The target was a bacterial protein annotated as aspartate ammonia-lyase. The site was a largely nonpolar loop and the helical surface beside it, and the binder was a 115-residue nanobody, numbered here sequentially along its chain. All structures were computed, and every binding outcome is a prediction drawn from a modeled interface, not a measurement.

Target sequence: MISKTTLLGAAGEHYVMAQLLTRGLIAALAPQGVPNLDIVVSDIEGRRQFGVQVKSRQNRGSDGGWHMGEKHETIAAPSLFYCFVDFGDIGETVPVCYILPSETVAKVIRETHQAWLSRPGRLGQVRNNSKLRRLVPDYSSAYAPDPPVYALGWLDPYREAWHLLPSPDDASD

Starting nanobody: EVQLVESGGGLVQTGDSLRLSCAASGSISRLLGMAWFRQAPGKQRELVARVTSNGSTHYADFAKVRFTISRDTAKQTVYLQMSSLRPEDTAVYYCAVQDVSGTYWGQGTQVTVSS

Predicted complex (target, then binder):
């Protein structure tokens, strides 16, 4: 049985592929079962290759963010990027993409989870380490590192930031 | 490396206005945004306002009506115009620059609002 979550993930992957193709890049879905990589991308001349991992959401959570896991603290490579897709109200709003280097995402996930772990629970208890992670546009004070670099607006610079992806003119990179 | 030079802090009275400025210099690779944060005694540092490289602005709830962030892109300078200041605005105000290479912080400037 195919779940609504599986369909939304596939929709996000195809939406991102369309965005990459309209920008003149060759994009193909990774083989089924390949971990941590959804789309393989190359320029037309084959000079730059990179991978994209897609995370999708629609309006239904209170924090406006995407589900992540403990593994995302360590998935980091110069040629690996995330595209976080916010479908908003499906059928009514235009999807918004946030493009981030995997190294940035790993850092954000590590720092915000560590900040949360370092603080006592509401009743003063030591918090248990869990495998749940979230990437959110505004991390609450319970998840705020010191200094609180991931406060409201931190994600906005990555909105539609397709220019952060490698291009043929960045071959020296 | 990015160097930040802050100015404009000081002692003022309730109801006064104050303008903070912060000039960024050095090796800015790909600017993502500039921001003001503040830290009152005994509290965690909190966002006041942010302006992104594409011009979007964001304000904390306490700042939305009374404070205005703006940027002079030619000078790589961010400003915070604070109006109708209250004693609860007393804090060290920090400039921050978000670049693809990392986040850089100023040393802070004290704003003290007396009743």

In this first baseline, nanobody framework residues Phe37, Arg45, Leu47 and Trp105 covered the target loop from Pro147 to Leu152. CDR1 and CDR2 reached the helical stretch from Trp154 to Tyr158.

## Candidate 1

Changing the nanobody's leucine 32 to histidine, arginine 50 to leucine and glutamine 98 to valine gave a candidate predicted to bind worse. No reliable pose emerged. In the baseline, Leu32 had rested on target Pro157 and Tyr158, Arg50 had hydrogen-bonded to the Leu152 backbone, and Gln98 had only grazed the helix. A leucine side chain cannot donate that bond, though any of the substitutions could have been responsible.

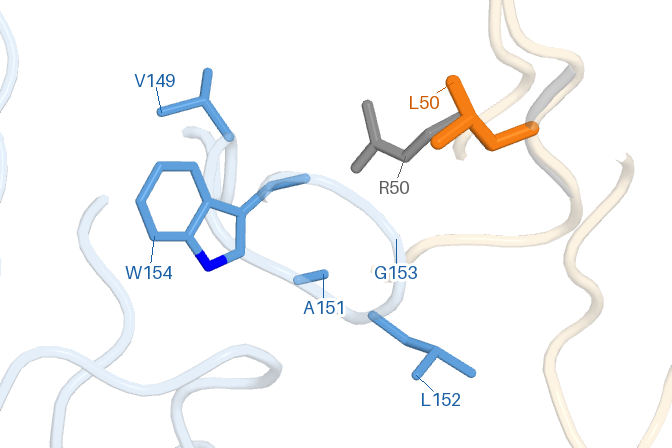
Arginine 50 to leucine, overlaid on the earlier pose near target Leu152, Gly153 and Trp154, with the old side chain gray, the new one orange and target residues blue. The close-ups each come from a single predicted structure, whose polar contacts are dashed; a bond that most other predictions lack is treated as absent in the text.

## Candidate 2

Glycine 33 to serine, in CDR1, was predicted to bind far better and became the baseline. Glycine had made no steady contact, and serine only brushed target Pro157, but nanobody Gln98 gained a hydrogen bond to the target's Trp154 backbone. The benefit was probably indirect, perhaps because serine, being less flexible, steadied the neighboring loops.

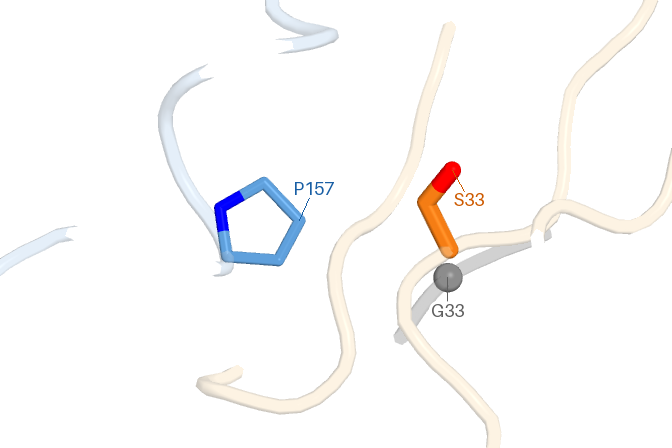
Glycine 33 to serine, beside target Pro157.

## Candidate 3

With histidine 58 to isoleucine and threonine 103 to histidine, the nanobody was expected to be a stronger binder, and both were kept. In CDR2, Ile58 lay against target Leu152, Gly153 and Asp156, just as histidine had. In CDR3, position 103 still met target Val149. These unchanged contacts did not explain the gain.

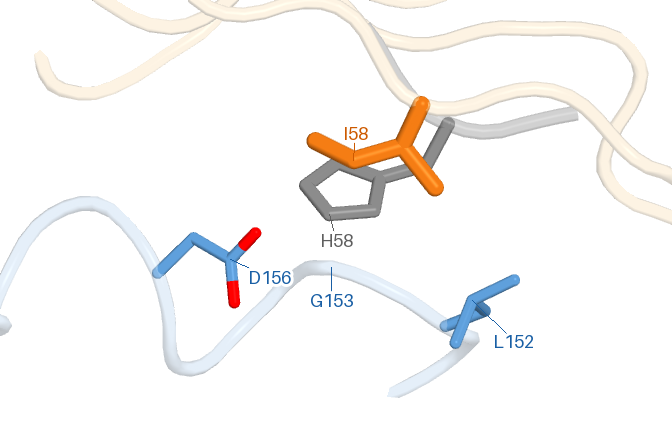
Histidine 58 to isoleucine, with target Leu152, Gly153 and Asp156.

## Candidate 4

Threonine 52 to leucine, serine 101 to valine and glycine 102 to aspartate were together predicted to bind better, making a new baseline. Leu52 added target Asp156 to its Pro157 contact. Two previously unengaged CDR3 positions reached a target helix, Val101 packing against Glu103 and Asp102 forming a salt bridge with Lys107. Nanobody Val100 also settled onto target Pro101 and made backbone hydrogen bonds to Thr104 and Tyr158. The wider footprint plausibly helped, although no substitution was isolated.

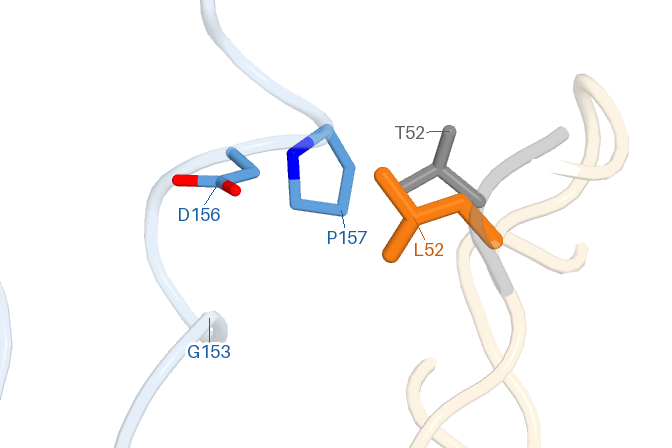
Threonine 52 to leucine, near target Gly153, Asp156 and Pro157.

## Candidate 5

A much weaker binder was expected from valine 100 to proline with histidine 103 to alanine. Pro100 kept the backbone hydrogen bonds but traded target Pro101 for Leu164. Ala103 scarcely reached target Val149, whereas histidine had covered both Val149 and Tyr150. Nanobody Val101 also left target Glu103, suggesting that a stiffer, trimmed CDR3 fitted less snugly.

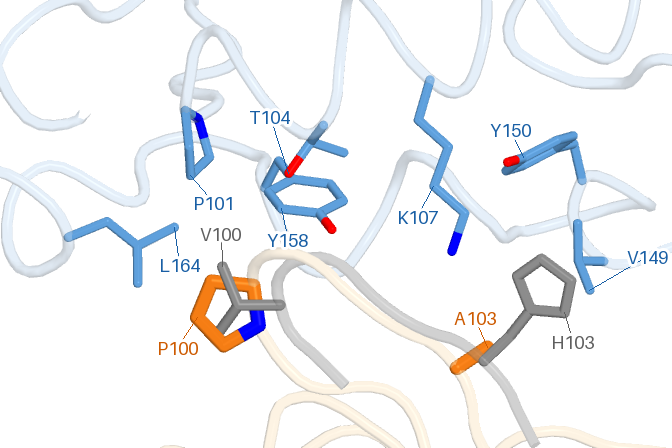
Valine 100 to proline and histidine 103 to alanine, with target Pro101, Thr104, Val149, Tyr150, Tyr158 and Leu164.

## Candidate 6

Arginine 50 to glycine, leucine 52 to asparagine and valine 101 to proline produced a candidate predicted to bind far worse. Arg50 had bonded to the backbone of target Val149, Ala151 and Leu152, while glycine held nothing. Asn52 found the Pro157 backbone and Pro101 of the nanobody touched target Glu103 and Thr104, but the pose shifted. Nanobody Phe37, Leu47 and Ile58 lost contacts with the target loop, as though an anchor had gone.

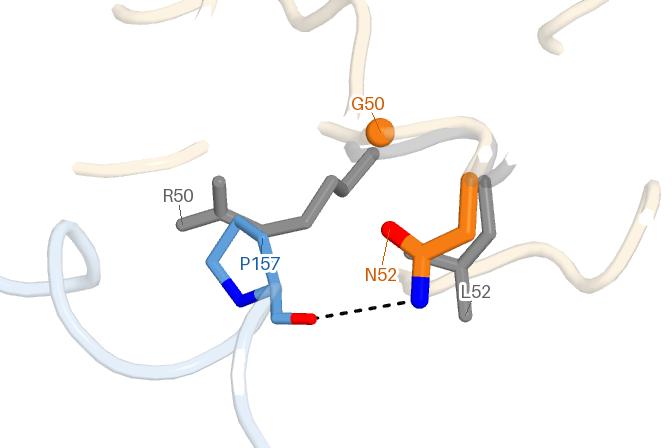
Arginine 50 to glycine and leucine 52 to asparagine near target Pro157, with the old binder overlaid on the new pose.

## Candidate 7

Leucine 52 to valine with aspartate 99 to lysine was predicted to bind better, and this became the baseline. The smaller Val52 kept target Pro157 and released Asp156, while Lys99, like the aspartate, merely skimmed Tyr158. Nanobody Arg30 lost target Leu164. Reversing a charge might have suited this fairly acidic surface, but no new contact accounted for the improvement.

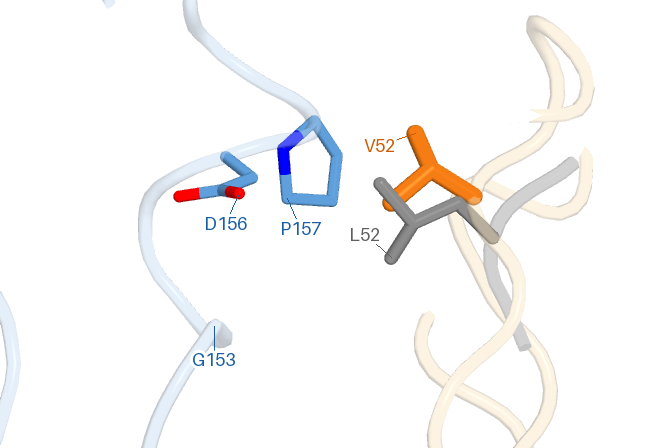
Leucine 52 to valine, near target Gly153, Asp156 and Pro157.

## Candidate 8

Histidine 103 to phenylalanine was predicted to bind about equally well, so histidine stayed. Both rings lay against target Val149 and Tyr150, suggesting that a flat ring of this size mattered more than histidine's polar nitrogens.

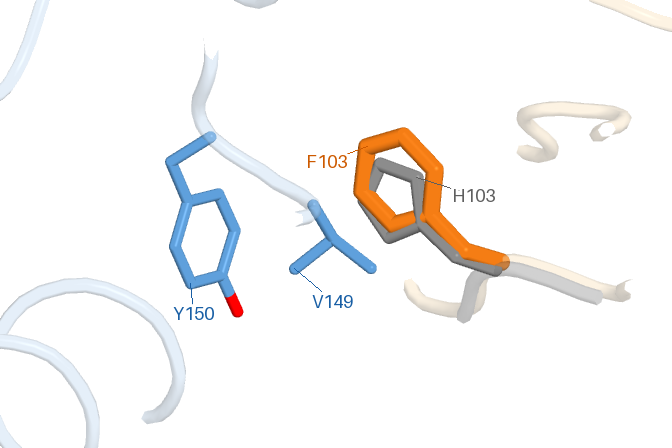
Histidine 103 to phenylalanine, against target Val149 and Tyr150.

## Candidate 9

The pairing of arginine 50 to lysine and tyrosine 59 to arginine was expected to be a far weaker binder. Lys50 retained the bond to target Leu152 but lost the one to Ala151, along with the packing on Gly153 and Trp154. Arg59 gave up tyrosine's faint touch on Leu152. Positive charge alone seemed insufficient at position 50, where arginine's broad, flat guanidinium can reach several backbone oxygens at once.

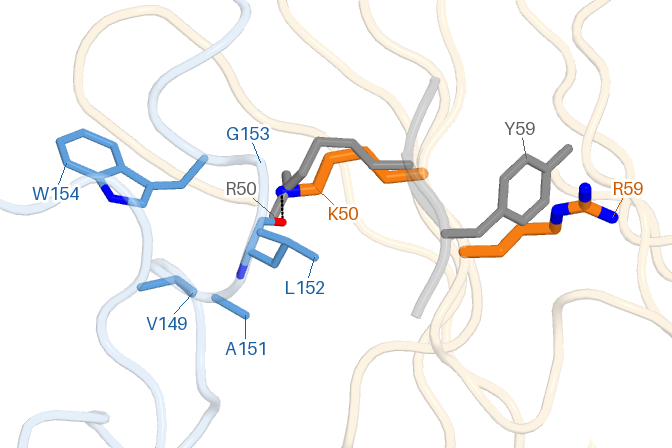
Arginine 50 to lysine and tyrosine 59 to arginine, near target Ala151, Leu152, Gly153 and Trp154.

## Candidate 10

Serine 33 to threonine, isoleucine 58 to leucine and valine 101 to alanine were jointly predicted to bind much worse. The original residues had touched target Pro157 (lightly), Leu152 and Glu103, respectively. Although each substitution was chemically modest, the candidate could not be placed with confidence, and the cause remained unclear.

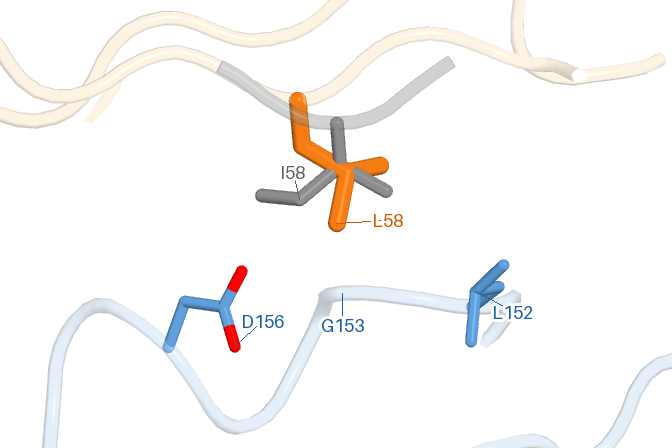
Isoleucine 58 to leucine, near target Leu152, Gly153 and Asp156.

## Candidate 11

Isoleucine 58 to arginine was expected to be neither a stronger nor a weaker binder, and the baseline stood. Arg58 kept the packing on target Leu152 and added a salt bridge to Asp156. The cost of desolvating the charges and ordering a long side chain may have canceled the benefit.

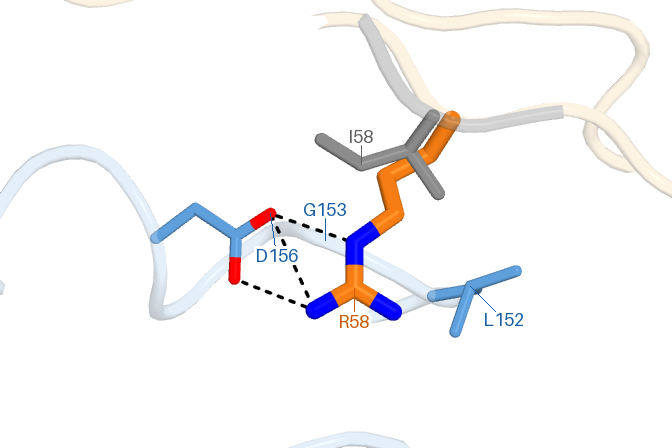
Isoleucine 58 to arginine, with target Leu152, Gly153 and Asp156.

## Candidate 12

Combining isoleucine 58 to glutamine with histidine 103 to tryptophan gave an expected weaker binder. Gln58 left target Leu152 for Gly153 and a hydrogen bond to Asp156, while Trp103 kept Val149 but lost Tyr150. Nanobody Phe37 and Arg45 also lost target Ala151 and Pro148, respectively. The polar gain apparently did not repay the lost packing.

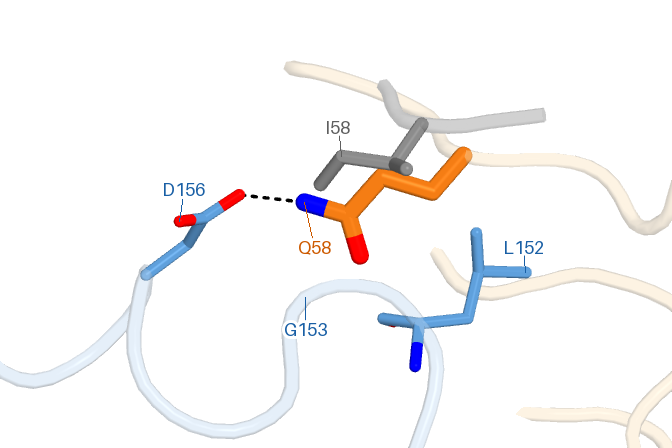
Isoleucine 58 to glutamine, with target Leu152, Gly153 and Asp156.

## Candidate 13

Arginine 50 to isoleucine, together with histidine 103 to tryptophan, was predicted to bind far worse. Ile50 touched only target Gly153 and made no hydrogen bonds, and Trp103 again missed Tyr150. The drop exceeded that of the previous tryptophan candidate, pointing toward the loss of arginine.

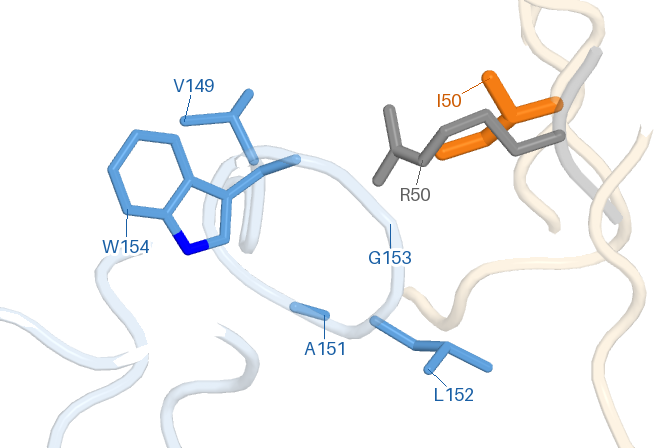
Arginine 50 to isoleucine, near target Ala151, Leu152, Gly153 and Trp154.

## Candidate 14

Leucine 32 to phenylalanine, valine 52 to leucine and valine 100 to leucine yielded a candidate expected to be a much weaker binder. Phe32 lost target Pro157 and Tyr158, and Leu52 moved from Pro157 to Asp156. Leu100 abandoned target Pro101 and its own backbone bonds to lean on Tyr158 and Leu164. The salt bridge from nanobody Asp102 to target Lys107 also broke. Added bulk may have displaced the loops.

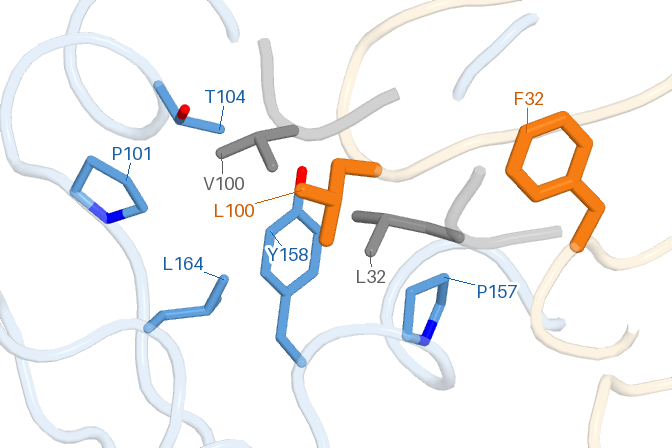
Valine 100 to leucine and leucine 32 to phenylalanine, with target Pro101, Thr104, Pro157, Tyr158 and Leu164.

## Candidate 15

With leucine 32 to glutamate, arginine 50 to tyrosine and isoleucine 58 to methionine, the nanobody was predicted to bind far worse. No trustworthy pose was found. Putting a charge where leucine had met target Pro157 and Tyr158 could have hurt, as could removing arginine's backbone bonds. The effect of methionine, replacing a residue that had contacted Leu152, was unresolved.

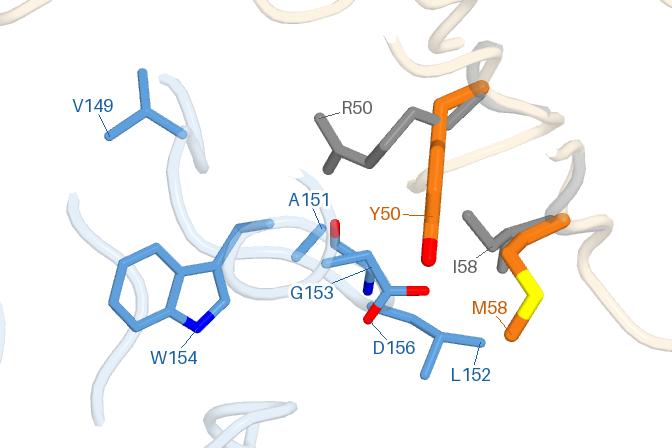
Arginine 50 to tyrosine and isoleucine 58 to methionine, overlaid on the earlier pose near target Ala151, Leu152, Trp154 and Asp156.

## Candidate 16

A far weaker binder was expected from arginine 50 to serine with isoleucine 58 to leucine. Leu58 preserved the contact with target Leu152, but Ser50 made no steady contact at all. Nanobody Val101 gained a backbone hydrogen bond to target Lys107, yet this seemingly could not make up for the missing arginine.

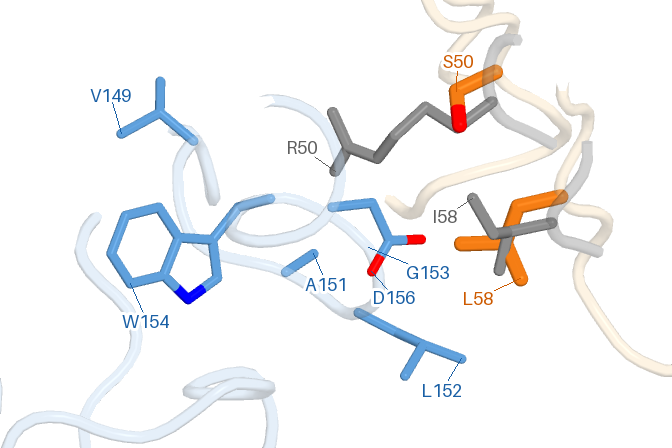
Arginine 50 to serine and isoleucine 58 to leucine, near target Ala151, Leu152, Trp154 and Asp156.

## What the target wanted

Candidate 7 was the best overall, predicted to bind far better than the start and with a confidently modeled interface. It carried the new residues Ser33, Val52, Ile58, Lys99, Val101, Asp102 and His103.

Final nanobody: EVQLVESGGGLVQTGDSLRLSCAASGSISRLLSMAWFRQAPGKQRELVARVVSNGSTIYADFAKVRFTISRDTAKQTVYLQMSSLRPEDTAVYYCAVQKVVDHYWGQGTQVTVSS

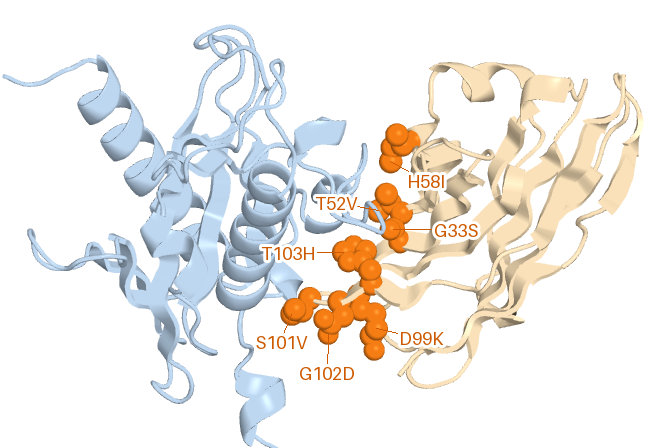
The final complex, with the target pale blue, the nanobody pale orange and side chains that differ from the start as orange spheres.

The predictions favored nanobody Arg50 at the center, bonding to the backbone of target Ala151 and Leu152, with the framework covering the same loop. Every candidate lacking this arginine was predicted to bind worse, although it was never replaced alone. Against target Pro157 they favored the aliphatic Leu32 and Val52, with Ser33 nearby apparently helping Gln98 reach the Trp154 backbone. Position 58 accepted isoleucine or arginine, both of which kept contact with target Leu152.

In CDR3, the favored pattern was compact valines at 100 and 101, Asp102 opposite target Lys107, and histidine or phenylalanine at 103 over target Val149 and Tyr150. On the evidence of combined substitutions, the predictions argued against replacing Arg50 or Leu32, putting proline or leucine at 100, using alanine or tryptophan at 103, and trading packing on the target loop for a polar contact.